# Antibody edits against 4a-hydroxytetrahydrobiopterin dehydratase

The target is a bacterial 4a-hydroxytetrahydrobiopterin dehydratase: MQWNEKDKSISKTFEFNSYLDGIDFVNEIANLAEQENHHPDITIGYCKVTITLTTHDAGEITEKDYRLAKLIDDLRG

The starting antibody Fv, numbered sequentially along each chain, is: VH: DVKLVESGGGLVKLGGSLKLSCAASGFSSNVLLLSWVRQTPEKRLELVATIYDDGFILYHPDTMKGRFTISRDNAKNTLYLQMSSLKSEDTALYYCARLKASLGFGFDYWGQGTTLTVSS VL: DVVMTQTPLSLPVSLGDPASISCRSSQSLVLSNGNTRLHWYLQKPGQSPKLLIYKVSERASGVPDKFSGSGSGTDFTLKISRVEAEDQGVYFCSQALQFPITFGGGTKLEIK

Predicted starting complex, target first:
Amino acid sequence: MQWNEKDKSISKTFEFNSYLDGIDFVNEIANLAEQENHHPDITIGYCKVTITLTTHDAGEITEKDYRLAKLIDDLRG
Amino acid sequence: DVKLVESGGGLVKLGGSLKLSCAASGFSSNVLLLSWVRQTPEKRLELVATIYDDGFILYHPDTMKGRFTISRDNAKNTLYLQMSSLKSEDTALYYCARLKASLGFGFDYWGQGTTLTVSS
Amino acid sequence: DVVMTQTPLSLPVSLGDPASISCRSSQSLVLSNGNTRLHWYLQKPGQSPKLLIYKVSERASGVPDKFSGSGSGTDFTLKISRVEAEDQGVYFCSQALQFPITFGGGTKLEIK
Repeated sequence: MQWNEKDKSISKTFEFNSYLDGIDFVNEIANLAEQENHHPDITIGYCKVTITLTTHDAGEITEKDYRLAKLIDDLRG
Repeated sequence: DVKLVESGGGLVKLGGSLKLSCAASGFSSNVLLLSWVRQTPEKRLELVATIYDDGFILYHPDTMKGRFTISRDNAKNTLYLQMSSLKSEDTALYYCARLKASLGFGFDYWGQGTTLTVSS
Repeated sequence: DVVMTQTPLSLPVSLGDPASISCRSSQSLVLSNGNTRLHWYLQKPGQSPKLLIYKVSERASGVPDKFSGSGSGTDFTLKISRVEAEDQGVYFCSQALQFPITFGGGTKLEIK
């Protein structure tokens, strides 16, 4: 349930009851990313979605990463 | 039980100042986004400001010309609106409301509101 | 700012009849994935607004299925299949495509 920090990034894996629920979540994250002009790396597994955030221009974690992470958590509940 | 309870409203003269408060209670998890929304005497709803749980201001309109400052204290679960240089158009019922990303940025909980009346 | 325009401003309805409220936005509310951040609120007499419909057609928790929303792009409709006394109040549409979130001027629904 918490974002793990390592290698100048934060990441979290979300689990779903179905594969398509994970895809819907990815689409919602895409909308947030465009709104905030800040885009995560997304890995889609079977009923799992892993989100990795870093600020590429800075080469490190910034407040943009933490704010988008909070919005992504807020999508779930 | 989830509650948002506004307070601090009243009658204030033109150019005066007032601080509104909103106590949040009963939420099972962190309240990420809180807003002040006002309803004018003409019944129009207007977003006043929106703030993150960490104090970062998501929205603050230039039309208030820096007269209003939103803040919050998570230790007290309280949202604030500091208002100064009050004008007649600031007369309204001020609501505290929770904004949720999962609802497409809809307001799912509202307080009862606190009334500000600005008189000459 | 996105301007939201509601019609009618006043809607007298006979008990048990259907009702329909229109909302139009000054620009398209459709996001790139097809989702639309258009919401409806009901403010009953003497109460604060309450979320009724979100994302065009999704009913908020506890909202009966007599309320339905539809529309796309710039034109949206809230329908009530059978109006009852407890449905009286002011209905607001709202967009959350971009900040500031803006509201329509409201439609007052009354039993005539």

All structures and outcomes here come from computation, and none reflects a measured affinity.

1. What does light Asn33Tyr do to the starting design? The candidate is predicted to bind more tightly. In CDR-L1, the asparagine lies against target Asn27 and hydrogen-bonds to target Asn31. Tyrosine keeps the first contact, bonds to Asn31 through the backbone and also reaches target Ala30. Covering more of this helix probably outweighs the loss of light Ser32's hydrogen bond to Asn31. This candidate becomes the template, the best design so far, on which further edits are made.

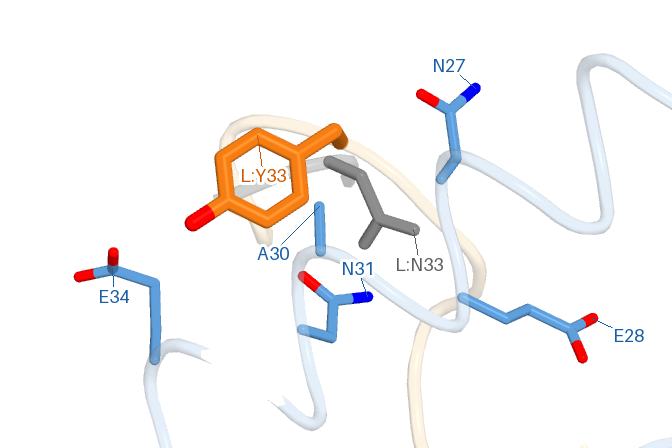
Light Asn33Tyr beside target Asn27, Glu28, Ala30, Asn31 and Glu34, with the old side chain gray, the new one orange and target residues blue. Dashes in these pictures mark polar contacts in a single prediction; the text follows the consensus of the predictions, so the two can differ.

2. How does heavy Phe56Trp compare with the template? Predicted binding is about the same. Either ring rests against target Arg67 from CDR-H2, and the larger one finds no new partner. The template keeps phenylalanine.

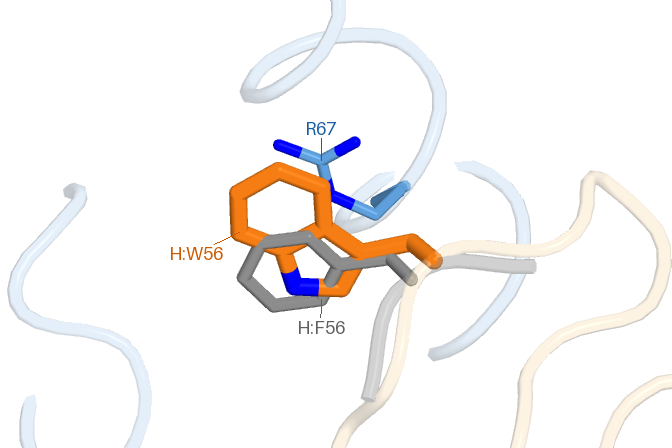
Heavy Phe56Trp with target Arg67.

3. What follows from heavy Asp54Trp, in the same loop? The modelled interaction gets much weaker. Aspartate sits near the like-charged target Glu63, whereas tryptophan hydrogen-bonds to it and lies against target Arg67 and Lys70. Those contacts look favorable and do not explain the result. Possible costs are that heavy Asp53 stops packing against Lys70, and that a negative charge disappears from beside two basic residues. Asp54 stays.

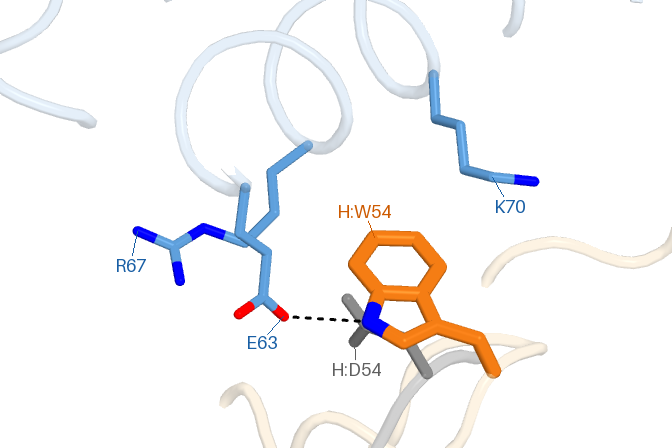
Heavy Asp54Trp with target Glu63, Arg67 and Lys70.

4. How do heavy Phe56Tyr, Ala101Val and Ser102Arg fare together? They give a predicted gain. Tyr56 keeps the contact with target Arg67. In CDR-H3, Val101 retains alanine's contacts with target Asp74 and Leu75, including a backbone hydrogen bond to Asp74, and adds target Leu32 and Leu71. Arg102 keeps serine's backbone bond to Asp74 and contact with Leu75, and extends to target Gly77. Heavy Phe105 loses touch with Leu71. Valine's fit among the leucines is a plausible cause, but this candidate cannot separate the edits. All three enter the template.

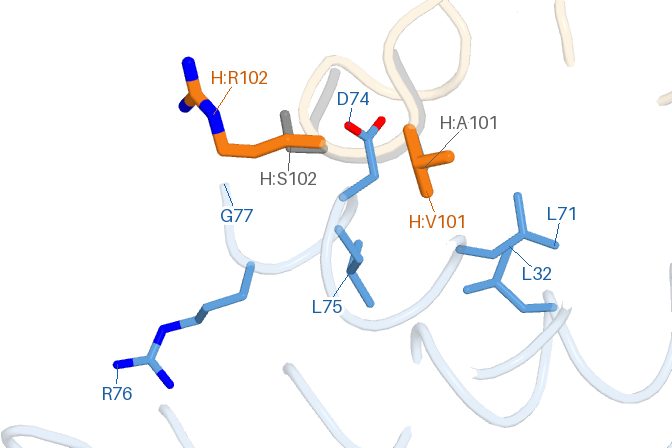
Heavy Ala101Val and Ser102Arg with target Leu32, Leu71, Asp74, Leu75, Arg76 and Gly77.

5. What happens with heavy Val101Lys? The result is a large predicted loss, and the complex can no longer be modelled reliably, so lysine's contacts are unknown. Valine nestles among target Leu32, Leu71 and Leu75. A long, charged side chain probably suits that nonpolar patch poorly, even with target Asp74 nearby. Valine is retained.

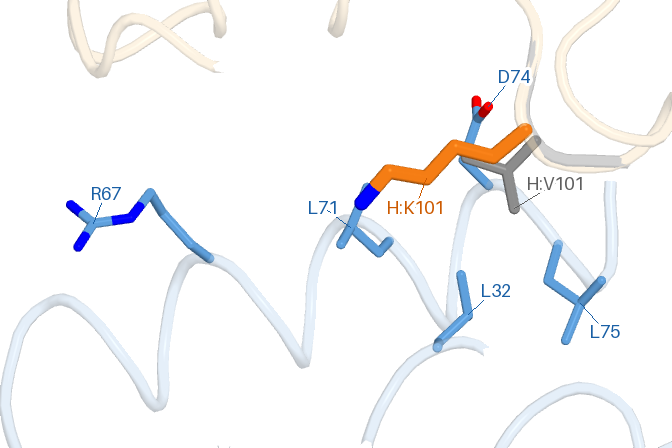
Heavy Val101Lys, laid onto the template's pose, with target Leu32, Arg67, Leu71, Asp74 and Leu75.

6. What is the effect of heavy Lys100His, one position earlier? This candidate is predicted to bind much more weakly. Lysine packs against target Asp74 and forms a salt bridge with it, while histidine only grazes Asp74 and Gly77. Being shorter and mostly uncharged at neutral pH, histidine apparently cannot replace that ion pair. Lys100 remains.

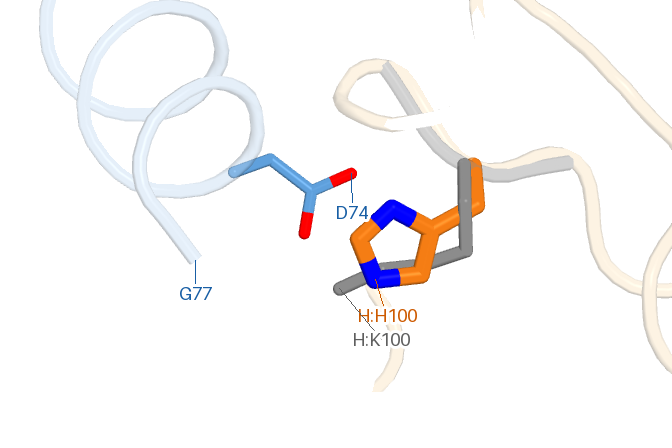
Heavy Lys100His with target Asp74 and Gly77.

7. How does the interface respond to heavy Leu32Met in CDR-H1? The modelled interaction weakens sharply. Both side chains touch target Lys70, Leu71 and Asp74, but with methionine present, heavy Val101 loses contact with Leu71. The longer, more flexible chain may disturb neighboring packing, though the contacts say little about why the drop is so large. The edit is discarded.

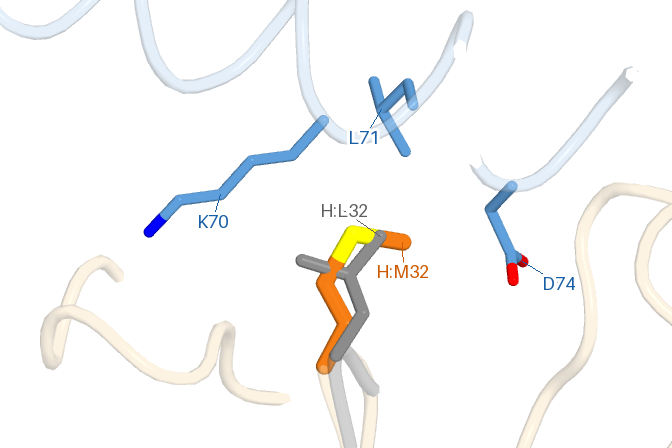
Heavy Leu32Met with target Lys70, Leu71 and Asp74.

8. What does heavy Arg102Gln change? Predicted binding holds steady. Glutamine preserves the backbone bond to target Asp74 and the contacts with Leu75 and Gly77. It adds a hydrogen bond to the backbone of target Arg76, and heavy Asp54 forms a salt bridge with target Lys70, without a net benefit. A positive charge seems unnecessary at 102, though the template keeps arginine.

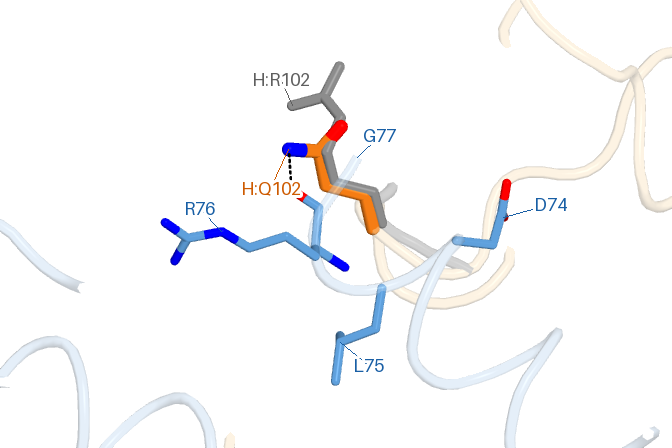
Heavy Arg102Gln with target Asp74, Leu75, Arg76 and Gly77.

9. Where does heavy Val101Ile leave the design? It brings a large predicted loss. Isoleucine touches the same target residues as valine, Leu32, Leu71, Asp74 and Leu75, and keeps the backbone bond, so the contacts offer no explanation. One inference, consistent with the lysine result, is that there is little room for anything larger than valine. The template is unchanged.

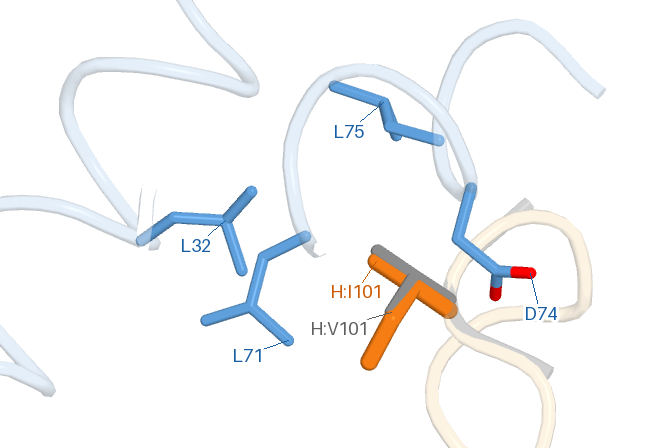
Heavy Val101Ile with target Leu32, Leu71, Asp74 and Leu75.

10. What comes of heavy Phe105Leu, further along CDR-H3? The candidate is predicted to bind more weakly. Phenylalanine packs against target Leu32, whereas leucine loses that contact and merely brushes target Gln35. Nonpolar character alone seems insufficient without the ring's reach. Phe105 stays.

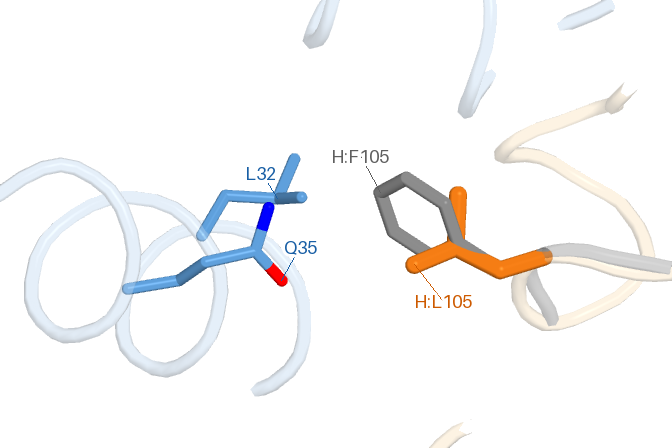
Heavy Phe105Leu with target Leu32 and Gln35.

11. How does heavy Val101Pro perform? The modelled interaction gets weaker. Proline still touches target Leu71 and Asp74 but gives up target Leu32 and Leu75. It also lacks an amide hydrogen, and this position's backbone bond to Asp74 disappears. Nearby, heavy Arg102 rearranges its bonding to Asp74 and packs against it, while heavy Leu32 loses that contact. Reduced packing and altered backbone bonding probably both contribute. Valine is kept.

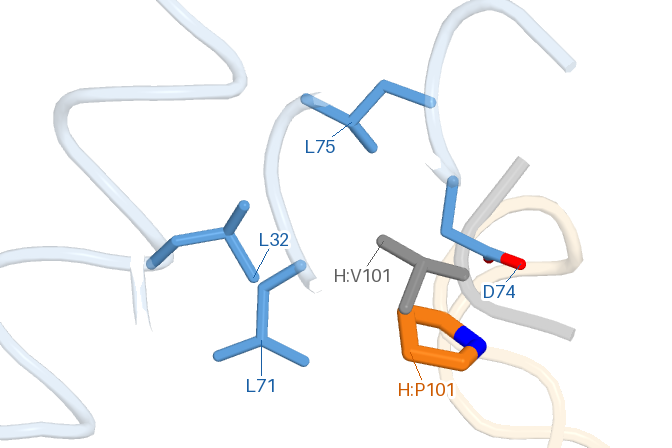
Heavy Val101Pro with target Leu32, Leu71, Asp74 and Leu75.

12. What does heavy Leu58Tyr do in CDR-H2? It yields a predicted gain. Leucine has no consistent contact with the target. Tyrosine hydrogen-bonds to target Gln35 and Glu36 and packs against Glu36 and Leu71. A ring tipped with a hydroxyl seems well suited to this border between nonpolar and polar surface. Heavy Asp54 also gains a salt bridge to target Lys70, while heavy Asp53 stops packing against that lysine. Tyr58 joins the template.

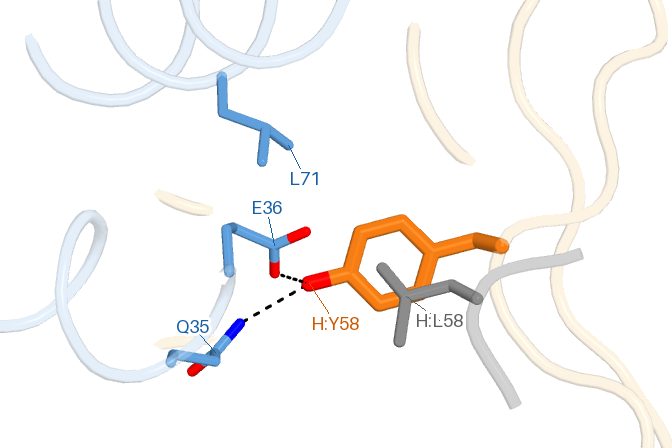
Heavy Leu58Tyr with target Gln35, Glu36 and Leu71.

13. How does heavy Leu32Val compare? There is no clear change in predicted binding. Valine keeps target Lys70 and Asp74 but falls short of Leu71, which heavy Leu33 now touches, perhaps compensating. Heavy Asp54's salt bridge is lost. Taken with methionine, this suggests that the site accepts a shorter branched chain more readily than a longer flexible one. Leucine remains.

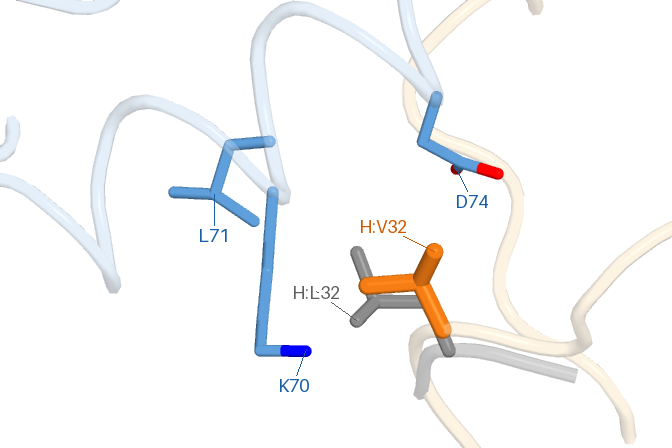
Heavy Leu32Val with target Lys70, Leu71 and Asp74.

14. What results from heavy Lys100Arg? The modelled interaction is about as strong as before. Arginine keeps the packing and salt bridge with target Asp74, although lysine's hydrogen bond to the target Gly77 backbone goes, as does light Tyr33's contact with target Ala30. Set beside histidine, this points to a long, positive side chain as the requirement. The template keeps lysine.

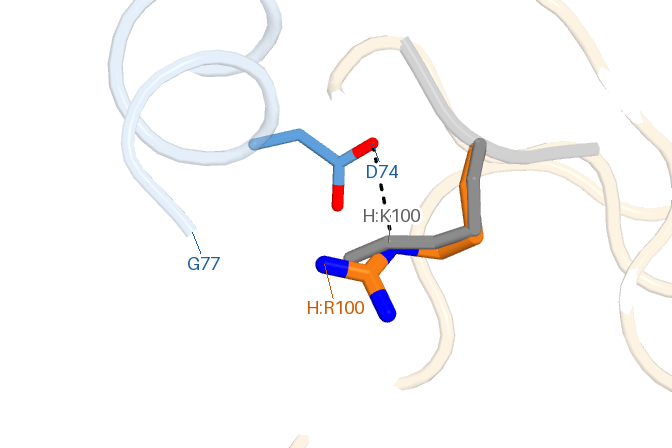
Heavy Lys100Arg with target Asp74 and Gly77.

15. What about heavy Ile57Val in CDR-H2? Predicted binding is essentially unchanged. Neither side chain makes a lasting target contact, so trimming a methyl group probably matters little. The edit is not carried forward.

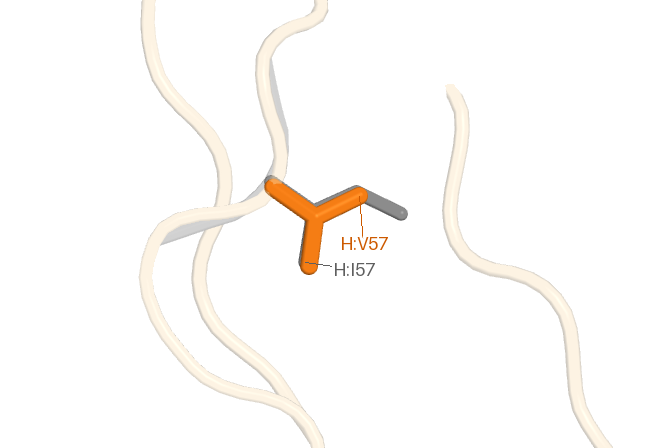
Heavy Ile57Val, with no target residue close enough to be drawn.

16. What does light Gly34Val do in CDR-L1? The candidate is predicted to bind about as tightly as the template. Glycine only skims target Asn27, Glu28 and Asn31, while valine packs against the first two. Light Ser32 gains a backbone bond to Asn31, and light Lys55 a salt bridge to Glu28. However, light Tyr33 loses its Ala30 contact and its bond to Asn31, and light Asn35 its backbone bond to Glu28. These exchanges appear to cancel, and glycine stays.

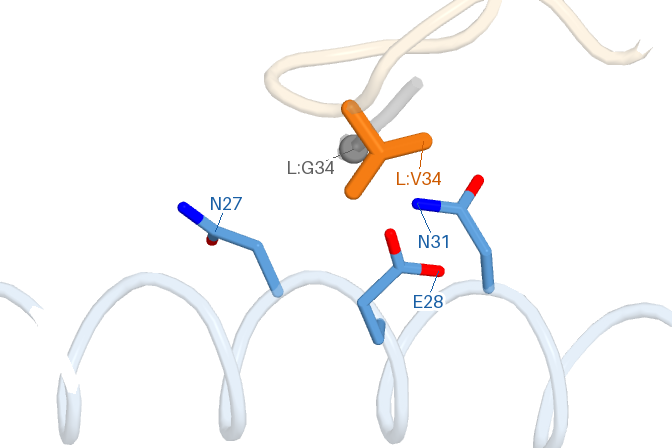
Light Gly34Val with target Asn27, Glu28 and Asn31.

17. What is the combined effect of heavy Tyr52Phe, heavy Lys100Arg and light Phe99Ser? The prediction shows neither a clear gain nor a clear loss. In CDR-H2, Phe52 keeps tyrosine's contacts with target Arg67 and Leu71 and adds Lys70. Arg100 retains only the salt bridge to target Asp74. In CDR-L3, Ser99 gives up a glancing contact with target Gln35. Elsewhere, heavy Asp53 and light Tyr33 and Asn35 gain packing, while Tyr33 loses its bond to target Asn31. The Tyr52 hydroxyl and Phe99 ring look dispensable, though opposing effects could be hidden. None of these edits is kept.

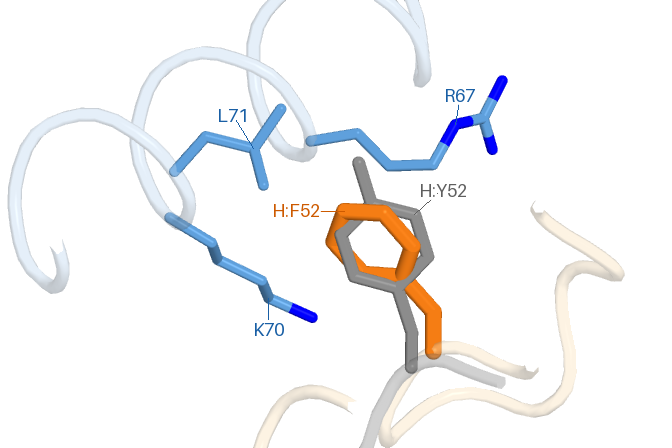
Heavy Tyr52Phe with target Arg67, Lys70 and Leu71.

The best design overall is candidate 12, carrying light Asn33Tyr and heavy Phe56Tyr, Leu58Tyr, Ala101Val and Ser102Arg. It is predicted to bind much more tightly than the starting design, with a confidently modelled interface.

Its sequence is: VH: DVKLVESGGGLVKLGGSLKLSCAASGFSSNVLLLSWVRQTPEKRLELVATIYDDGYIYYHPDTMKGRFTISRDNAKNTLYLQMSSLKSEDTALYYCARLKVRLGFGFDYWGQGTTLTVSS VL: DVVMTQTPLSLPVSLGDPASISCRSSQSLVLSYGNTRLHWYLQKPGQSPKLLIYKVSERASGVPDKFSGSGSGTDFTLKISRVEAEDQGVYFCSQALQFPITFGGGTKLEIK

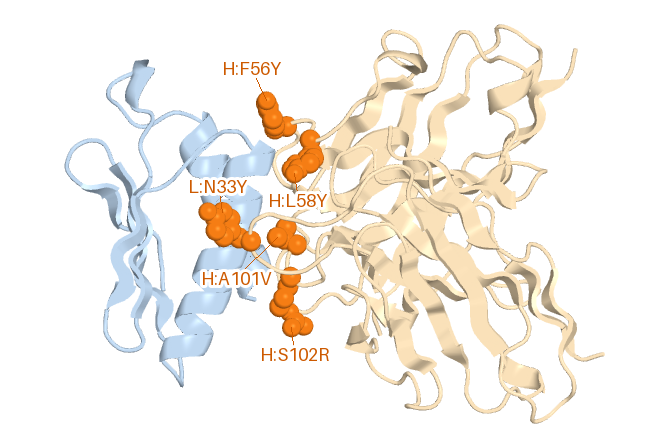
The whole final complex, with the target pale blue, the binder pale orange and side chains that differ from the start shown as orange spheres.

The predictions favor a binder that fits closely against target Leu32, Leu71 and Leu75 and pairs with the polar residues around them. That calls for a small nonpolar residue at heavy 101, with valine the best supported and its backbone free to bond to target Asp74. It also calls for phenylalanine's reach at heavy 105 and leucine or valine at heavy 32. Around this core, the predictions favor lysine or arginine at heavy 100 for target Asp74, and aspartates at heavy 53 and 54 facing target Lys70. Tyrosines extend the interface, at heavy 58 toward target Gln35 and Glu36, and at light 33 along target Asn27, Ala30 and Asn31.

There is more latitude at heavy 56, which accepts different aromatic rings against target Arg67, and at heavy 57, heavy 102 and light 34. The predictions argue against lysine, isoleucine or proline at heavy 101, histidine at heavy 100, methionine at heavy 32, leucine at heavy 105 and tryptophan at heavy 54.